Side-chain replacements in a minibinder against ribosomal protein uL22

The target is large ribosomal subunit protein uL22: MSKPKTPRSIAENEAQAIVSNLRVSPRKLNLVAQLIRNRKASDAVATLTFSKRRIAQAVKKALESAIANAENNHQLDVDRLVVSRAEVGRSIVMRRFHARGRGRAARVEKWFSHLKIVVAERSQETETKAEAA

The starting design is a 72-residue minibinder: GIRQLSLEVLKFEPEEVIMIATYDVEGETVEWDINVFNAARFKSPEEVFNYVYETMLKQLLQEVKQEILEEQ

The two are predicted to dock like this:
Amino acid sequence: MSKPKTPRSIAENEAQAIVSNLRVSPRKLNLVAQLIRNRKASDAVATLTFSKRRIAQAVKKALESAIANAENNHQLDVDRLVVSRAEVGRSIVMRRFHARGRGRAARVEKWFSHLKIVVAERSQETETKAEAA
Amino acid sequence: GIRQLSLEVLKFEPEEVIMIATYDVEGETVEWDINVFNAARFKSPEEVFNYVYETMLKQLLQEVKQEILEEQ
């Protein structure tokens, strides 16, 4: 008898959103992800809303999906959600070349990145520590 | 239009898949080297390519087509 599988890598007080086809380099995506890690979900949404980085709106959409998941599917209190994880990785790298004839005369790299956002309901008093920093 | 000329699979491993896809786009040959990471969940190279095509490559090919048409 095998044991039941747990939900993917998240706890019951968590909800997630995954986007695997973001057209941005992992480095650039991680710069935006760092802005929202360990932030209240509402503050993170505001930060992303006013960010001038093009990818911020895609990250905001993913965050909003995680928040909606938390509220609708997990019955979590949106006002208590924090971004507990924002994970960035490579998904696909494509390089376009000109026609053959002589070695790769020109290269164009396209990066597609993976983003996983996990929001967690804070059930403790940690808010005073987070905001002071 | 856009027509696939060939697909070559150079590596098919759980952590990385490498493919080369070649297309004719408005009379120009465009070659794509494709690396897919964390590919353990794919059962075959065809499954990997279909995923890449539907999520990413189709759009990129349309962008290349537009670029070529604008250059005339």
């Amino acid at each position: 008898m095998s044991k039941p599988k747990t939900p993917r890598s998240i706890a019951e007080n968590e909800a997630q959103a995954i986007v695997s086809n973001l057209r941005v380099s992992p480095r650039k995506l991680n710069l935006v992800a760092q802005l929202i890690r360990n932030r209240k979900a509402s503050d993170a949404v505001a930060t992303l809303t006013f960010s001038k980085r093009r990818i911020a709106q895609a990250v905001k959409k993913a965050l909003e999906s995680a928040i909606a998941n938390a509220e609708n599917n997990h019955q979590l209190d949106v006002d208590r959600l924090v971004v507990s994880r924002a994970e960035v990785g490579r998904s696909i790298v494509m390089r376009r070349f000109h026609a053959r004839g002589r070695g790769r005369a020109a290269r164009v790299e396209k990066w597609f990145s993976h983003l996983k956002i996990v929001v967690a309901e804070r059930s403790q008093e940690t808010e005073t520590k987070a905001e002071a920093a | 239009g856009i027509r696939q000329l060939s697909l070559e699979v150079l590596k098919f491993e759980p952590e990385e898949v490498i493919m080369i896809a070649t297309y004719d786009v408005e009379g120009e040959t465009v070659e794509w080297d494709i690396n897919v990471f964390n590919a353990a969940r794919f059962k075959s190279p065809e499954e990997v390519f279909n995923y890449v095509y539907e999520t990413m490559l189709k759009q990129l090919l349309q962008e290349v087509k537009q670029e070529i048409l604008e250059e005339q």

The site lies mainly on the target's strands, where nonpolar Ile92, Val93, Met94 and Phe112 sit among basic Arg23, Arg90, Arg95, Arg96 and Lys110. The binder's third strand pairs with the target backbone from Ser91 to Phe97, and its first helix covers neighboring side chains. All structures and outcomes here are computed, and none is confirmed by experiment. Each variant is made from, and compared with, the best design so far, called the incumbent.

N35T, in the binder's pairing strand, raises predicted affinity and becomes the incumbent. Threonine keeps the backbone hydrogen bond to target Val93 but gives up asparagine's hydrogen bond to target Arg95. The contacts do not explain the gain, though a beta-branched residue, which forks close to the backbone, may suit the strand better.

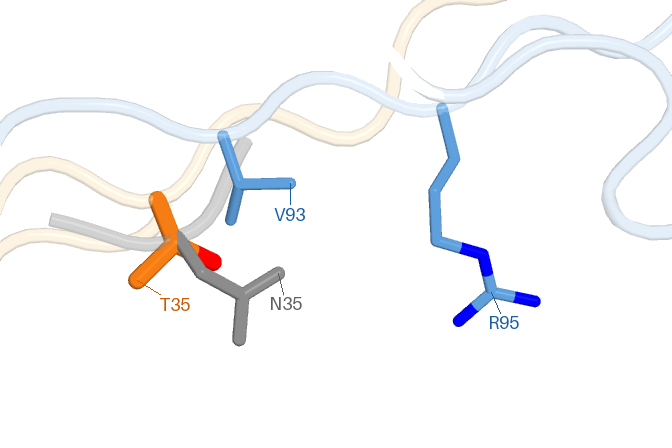
N35T beside target Val93 and Arg95, with the old side chain in gray, the new in orange and target residues in blue. Throughout, dashed lines are the polar contacts of just the one model drawn; the text follows the consensus of the predictions, so the two can differ.

M56W, in the binder's helix, is predicted to be deleterious. Methionine rests against target Ile92, Met94 and Phe112, while tryptophan keeps the latter two and trades Ile92 for Asn21. Its rigid double ring may be too bulky for this patch.

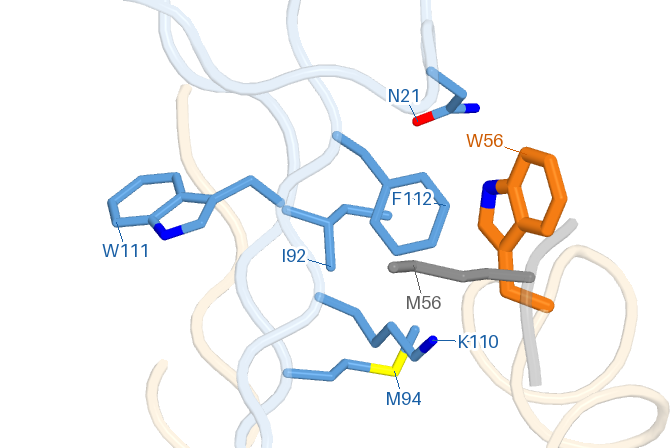
M56W among target Asn21, Ile92, Met94 and Phe112.

L60M, a helical turn further on, leaves predicted affinity about level and is not kept. Both side chains lie against target Met94 and Lys110, which suggests that either supplies enough nonpolar surface.

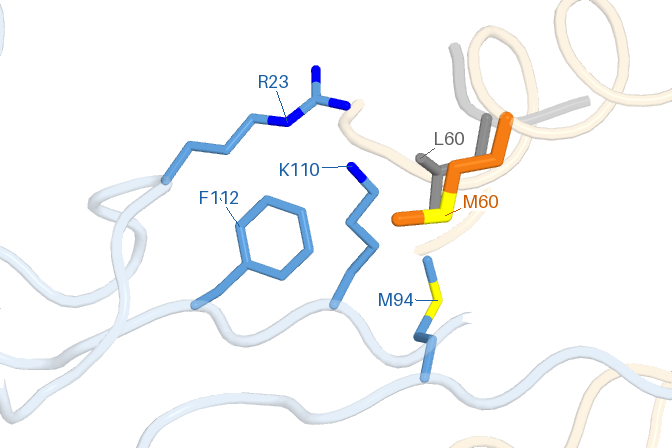
L60M near target Met94, Lys110 and Phe112.

The calculation disfavors F37Y, in the binder's strand. Tyrosine adds a hydrogen bond to target Arg90 and stays paired with Ser91, but loses phenylalanine's contact with Val93. The polar gain apparently fails to repay the lost packing.

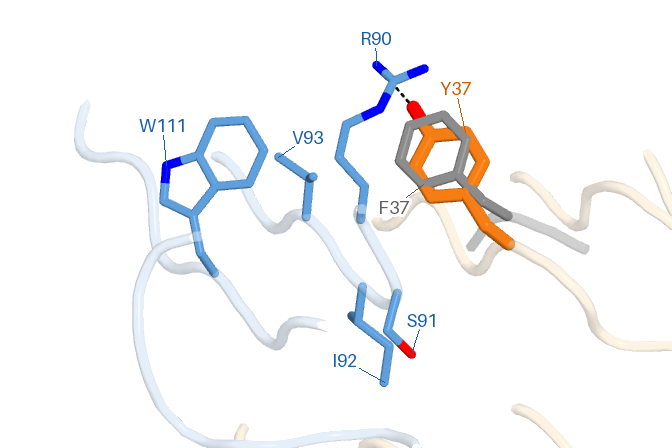
F37Y with target Arg90, Ser91 and Val93.

E28D is predicted to be neutral, so the incumbent stands. Glutamate, early in the binder's strand, only grazes target His98, whereas the shorter aspartate settles against it and forms a hydrogen bond. An added contact need not improve a design.

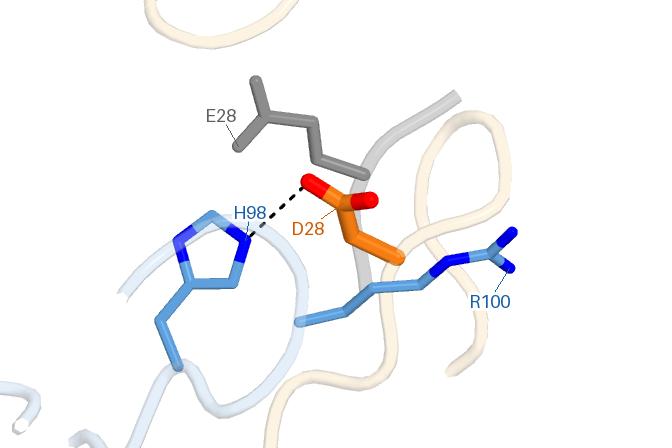
E28D near target His98 and Arg100.

With E31Q, predicted affinity hardly moves, and glutamate stays. This strand position keeps its backbone hydrogen bond to target Phe97, and glutamine also touches that ring. Elsewhere, binder Glu63 loses its salt bridge to target Arg23, so gains and losses may cancel.

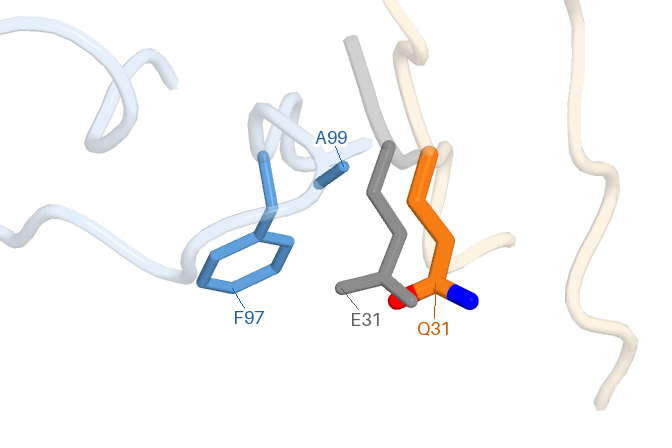
E31Q beside target Phe97 and Ala99.

W32Y comes out neutral in the calculation and is set aside. From the binder's strand, tryptophan spans target Met94, Arg95 and Arg96, while the smaller tyrosine reaches only Arg96. The contacts leave unclear why this loss is tolerated.

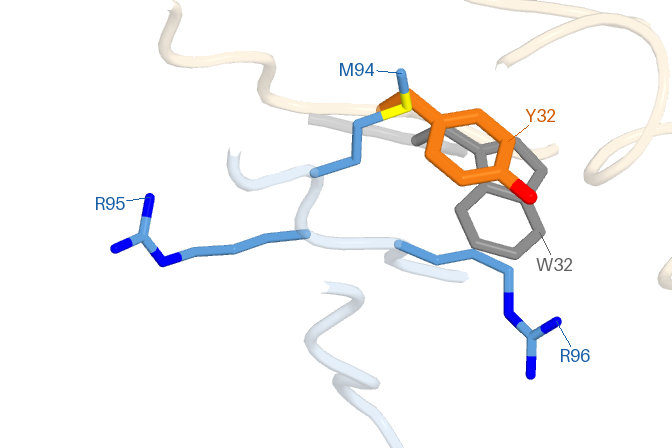
W32Y with target Met94, Arg95 and Arg96.

D33E is predicted to be beneficial and joins N35T in the incumbent. Both acids pair through the strand backbone with target Arg95, but glutamate also forms a salt bridge with it. The extra methylene group probably brings the same negative charge within reach of the arginine.

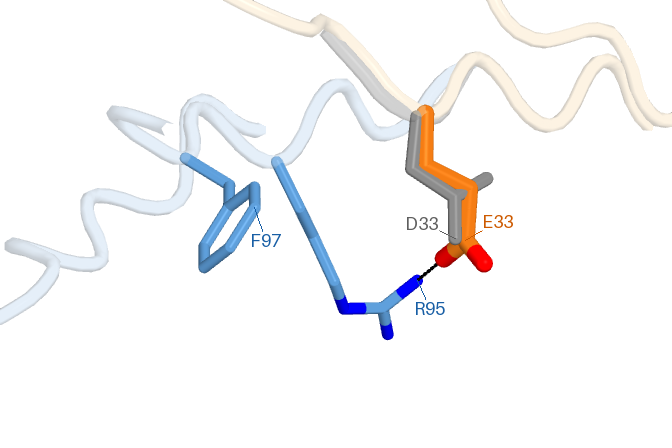
D33E beside target Arg95 and Phe97.

Predicted affinity falls with W32F. Phenylalanine retains tryptophan's contact with target Arg96 but loses Met94 and Arg95, and binder Val30 parts from target His98. Tyrosine lost the same ring contacts without penalty, so size alone is no explanation; its hydroxyl, or the different incumbent, may matter.

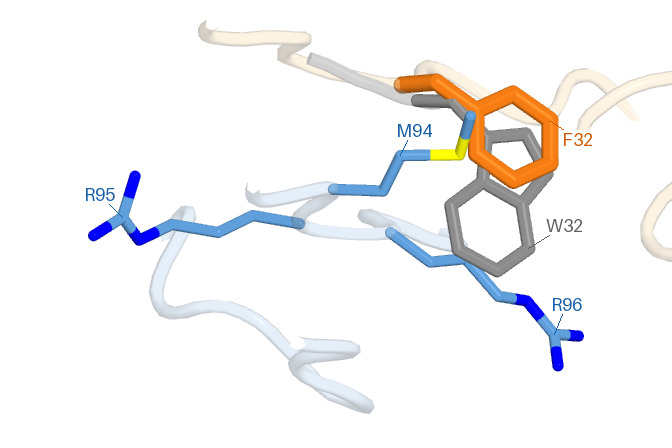
W32F with target Met94, Arg95 and Arg96.

V30N makes little difference to predicted affinity and is not carried forward. Valine leans on target Arg96 and His98, whereas asparagine finds no lasting partner from this strand position. New contacts from binder Trp32 to target Val108 and Lys110 may compensate.

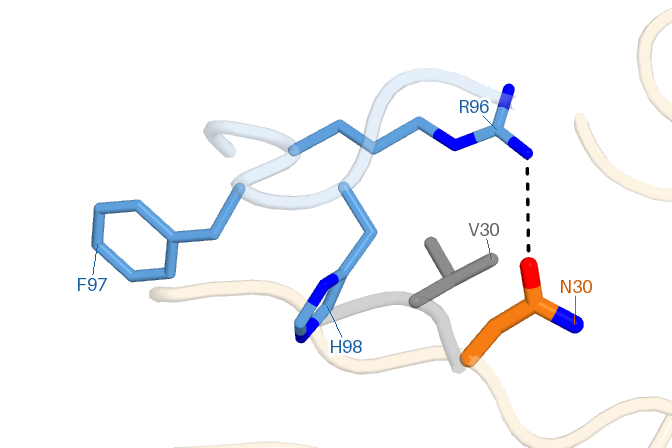
V30N near target Arg96, Phe97 and His98.

The calculation is indifferent to E31N, leaving the incumbent unchanged. Like glutamine, asparagine preserves the backbone bond to target Phe97 and adds packing against it. This position seems to contribute chiefly through its backbone, which all three residues supply.

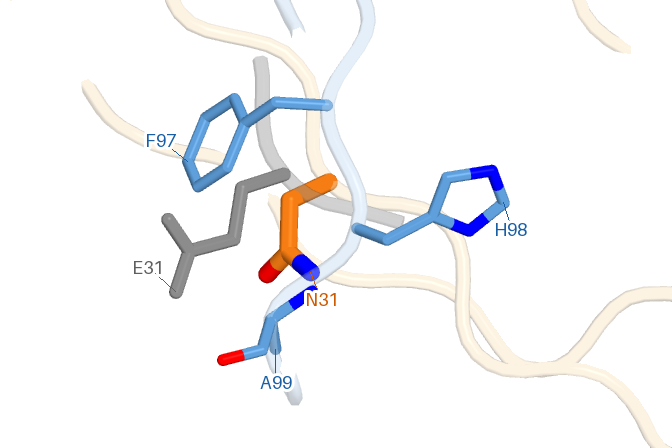
E31N beside target Phe97, His98 and Ala99.

E63Q, in the binder's helix, lowers predicted affinity. Glutamate forms a salt bridge with target Arg23, while glutamine, similar in size but uncharged, holds no stable contact with the target. That points to the charge as the useful feature.

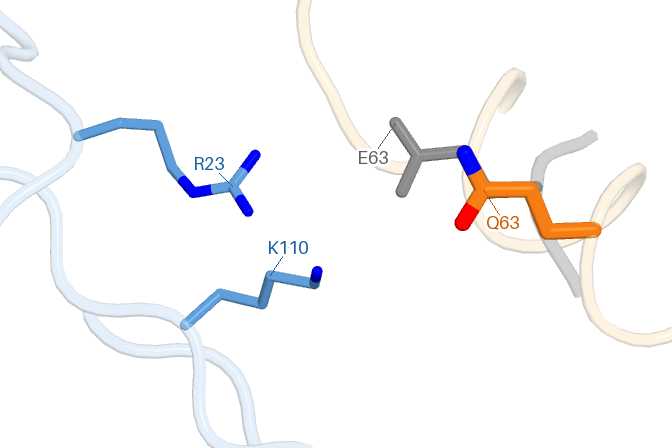
E63Q near target Arg23 and Lys110.

F37E is predicted to be strongly deleterious. Glutamate keeps the backbone bond to target Ser91 and gains a salt bridge to Arg90, but the ring's packing against Arg90, Ser91 and Val93 disappears. As with tyrosine, a polar link to the arginine seems a poor substitute for phenylalanine's fit.

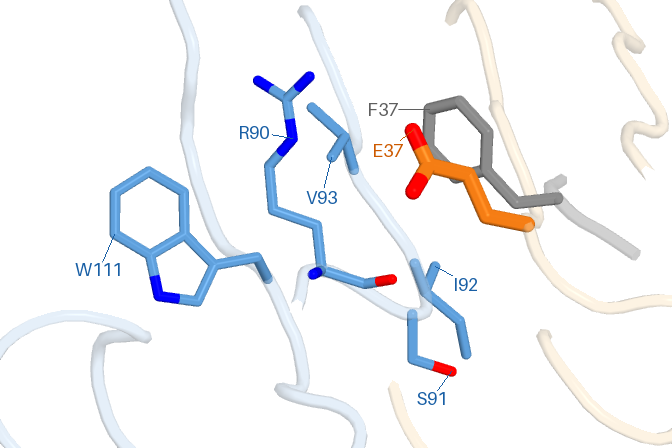
F37E with target Arg90, Ser91 and Val93.

For V64A, in the binder's helix, the prediction is neutral, and valine is retained. Alanine no longer reaches target Arg96, and several contacts shift elsewhere. Valine's contribution may be small, or offset by those shifts.

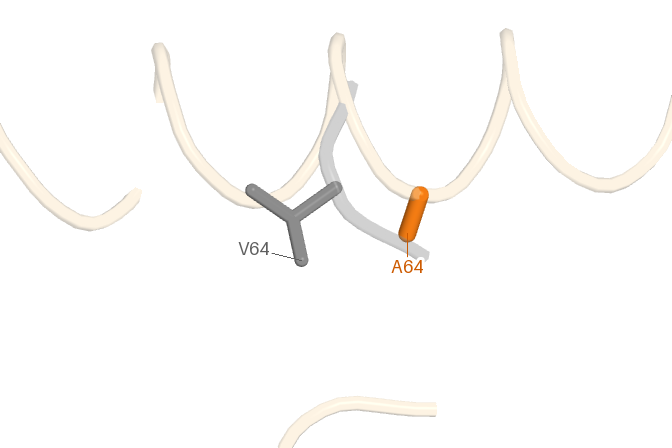
V64A with the old binder laid onto the new pose and no target residue close enough to draw.

Predicted affinity falls sharply with M56Q. Glutamine still touches target Met94 and Phe112 but loses methionine's contacts with Asn21 and Ile92. Since the two are similar in length, the likely cost is placing a polar amide against a largely nonpolar surface.

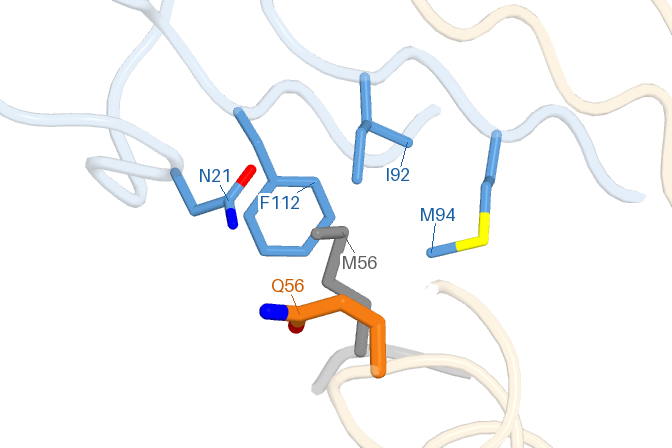
M56Q among target Asn21, Ile92, Met94 and Phe112.

M56V is favored by the calculation and enters the incumbent. Valine gives up target Met94 but keeps Asn21, Ile92 and Phe112, and binder Leu60 now reaches target Phe112 too. A compact nonpolar residue may let the helix seat better while preserving the Ile92 contact that tryptophan and glutamine both lose.

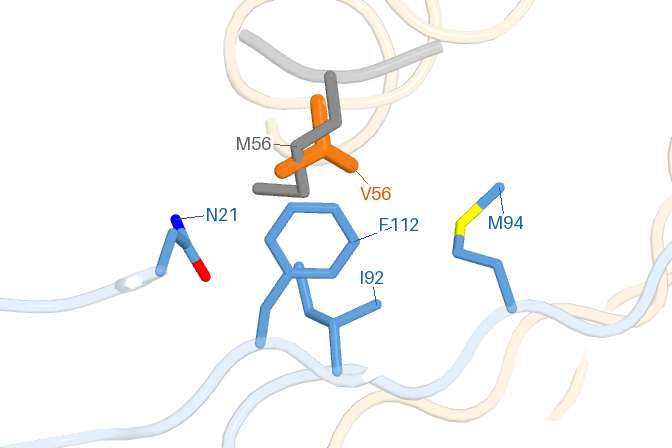
M56V among target Asn21, Ile92, Met94 and Phe112.

T35L brings a large fall in predicted affinity. The backbone bond to target Val93 survives, but leucine lacks the packing that threonine makes against it in the incumbent, and binder Phe37 loses target Trp111. Threonine thus outranks both asparagine and leucine, consistent with a preference for a small, beta-branched residue.

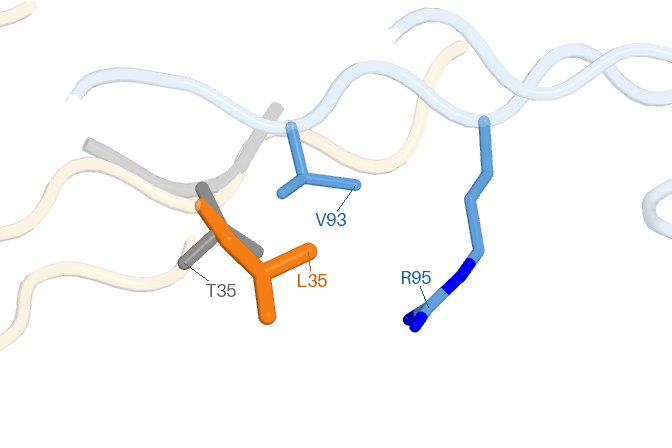
T35L beside target Val93 and Arg95.

E63R is disfavored in the prediction. The replacement removes the salt bridge to target Arg23 and puts a positive charge near both that residue and Lys110. Repulsion is plausible, although the glutamine variant suggests that losing the acid is already costly.

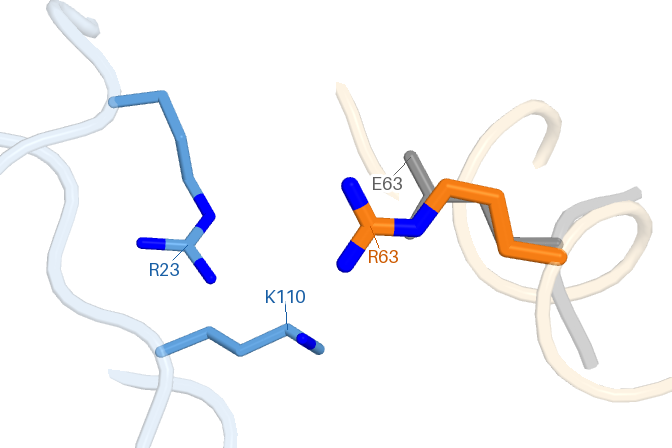
E63R near target Arg23 and Lys110.

The best design carries N35T/D33E/M56V, has a confidently modelled interface, and ranks far above the start in predicted affinity: GIRQLSLEVLKFEPEEVIMIATYDVEGETVEWEITVFNAARFKSPEEVFNYVYETVLKQLLQEVKQEILEEQ

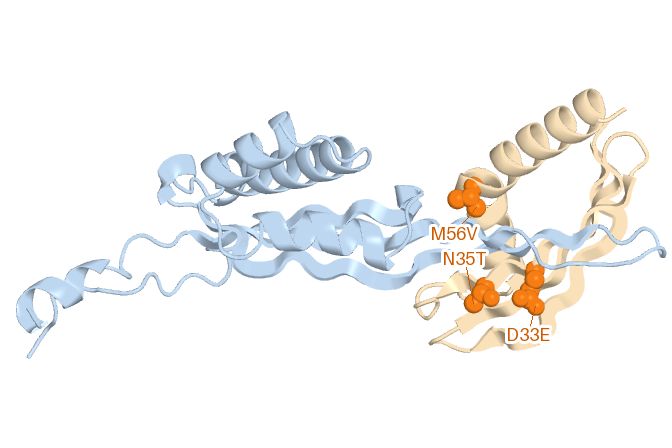
The final complex, with the target in pale blue, the binder in pale orange and the side chains of N35T/D33E/M56V as orange spheres.

Against this site on uL22, the predictions favor a binder strand whose positions 31, 33, 35 and 37 pair with the backbone of target Phe97, Arg95, Val93 and Ser91. Along that strand, they prefer an acid at 33 long enough to reach target Arg95, a small beta-branched residue such as threonine at 35, and phenylalanine at 37. Position 32 is suited by tryptophan, with tyrosine tolerated where it was tried. On the binder's helix, they favor a compact nonpolar residue at 56 against target Ile92 and Phe112, leucine or methionine at 60, and a negative charge at 63 facing target Arg23. Binder positions 28, 30, 31 and 64 tolerate the replacements tried.

The predictions argue against phenylalanine at binder position 32, leucine at 35, a very bulky or polar residue at 56, and a neutral or positive one at 63. They also caution against trading the packing of binder Phe37 for a hydrogen bond or salt bridge: even on this arginine-rich surface, an acid appears to help only where it leaves the nonpolar fit intact.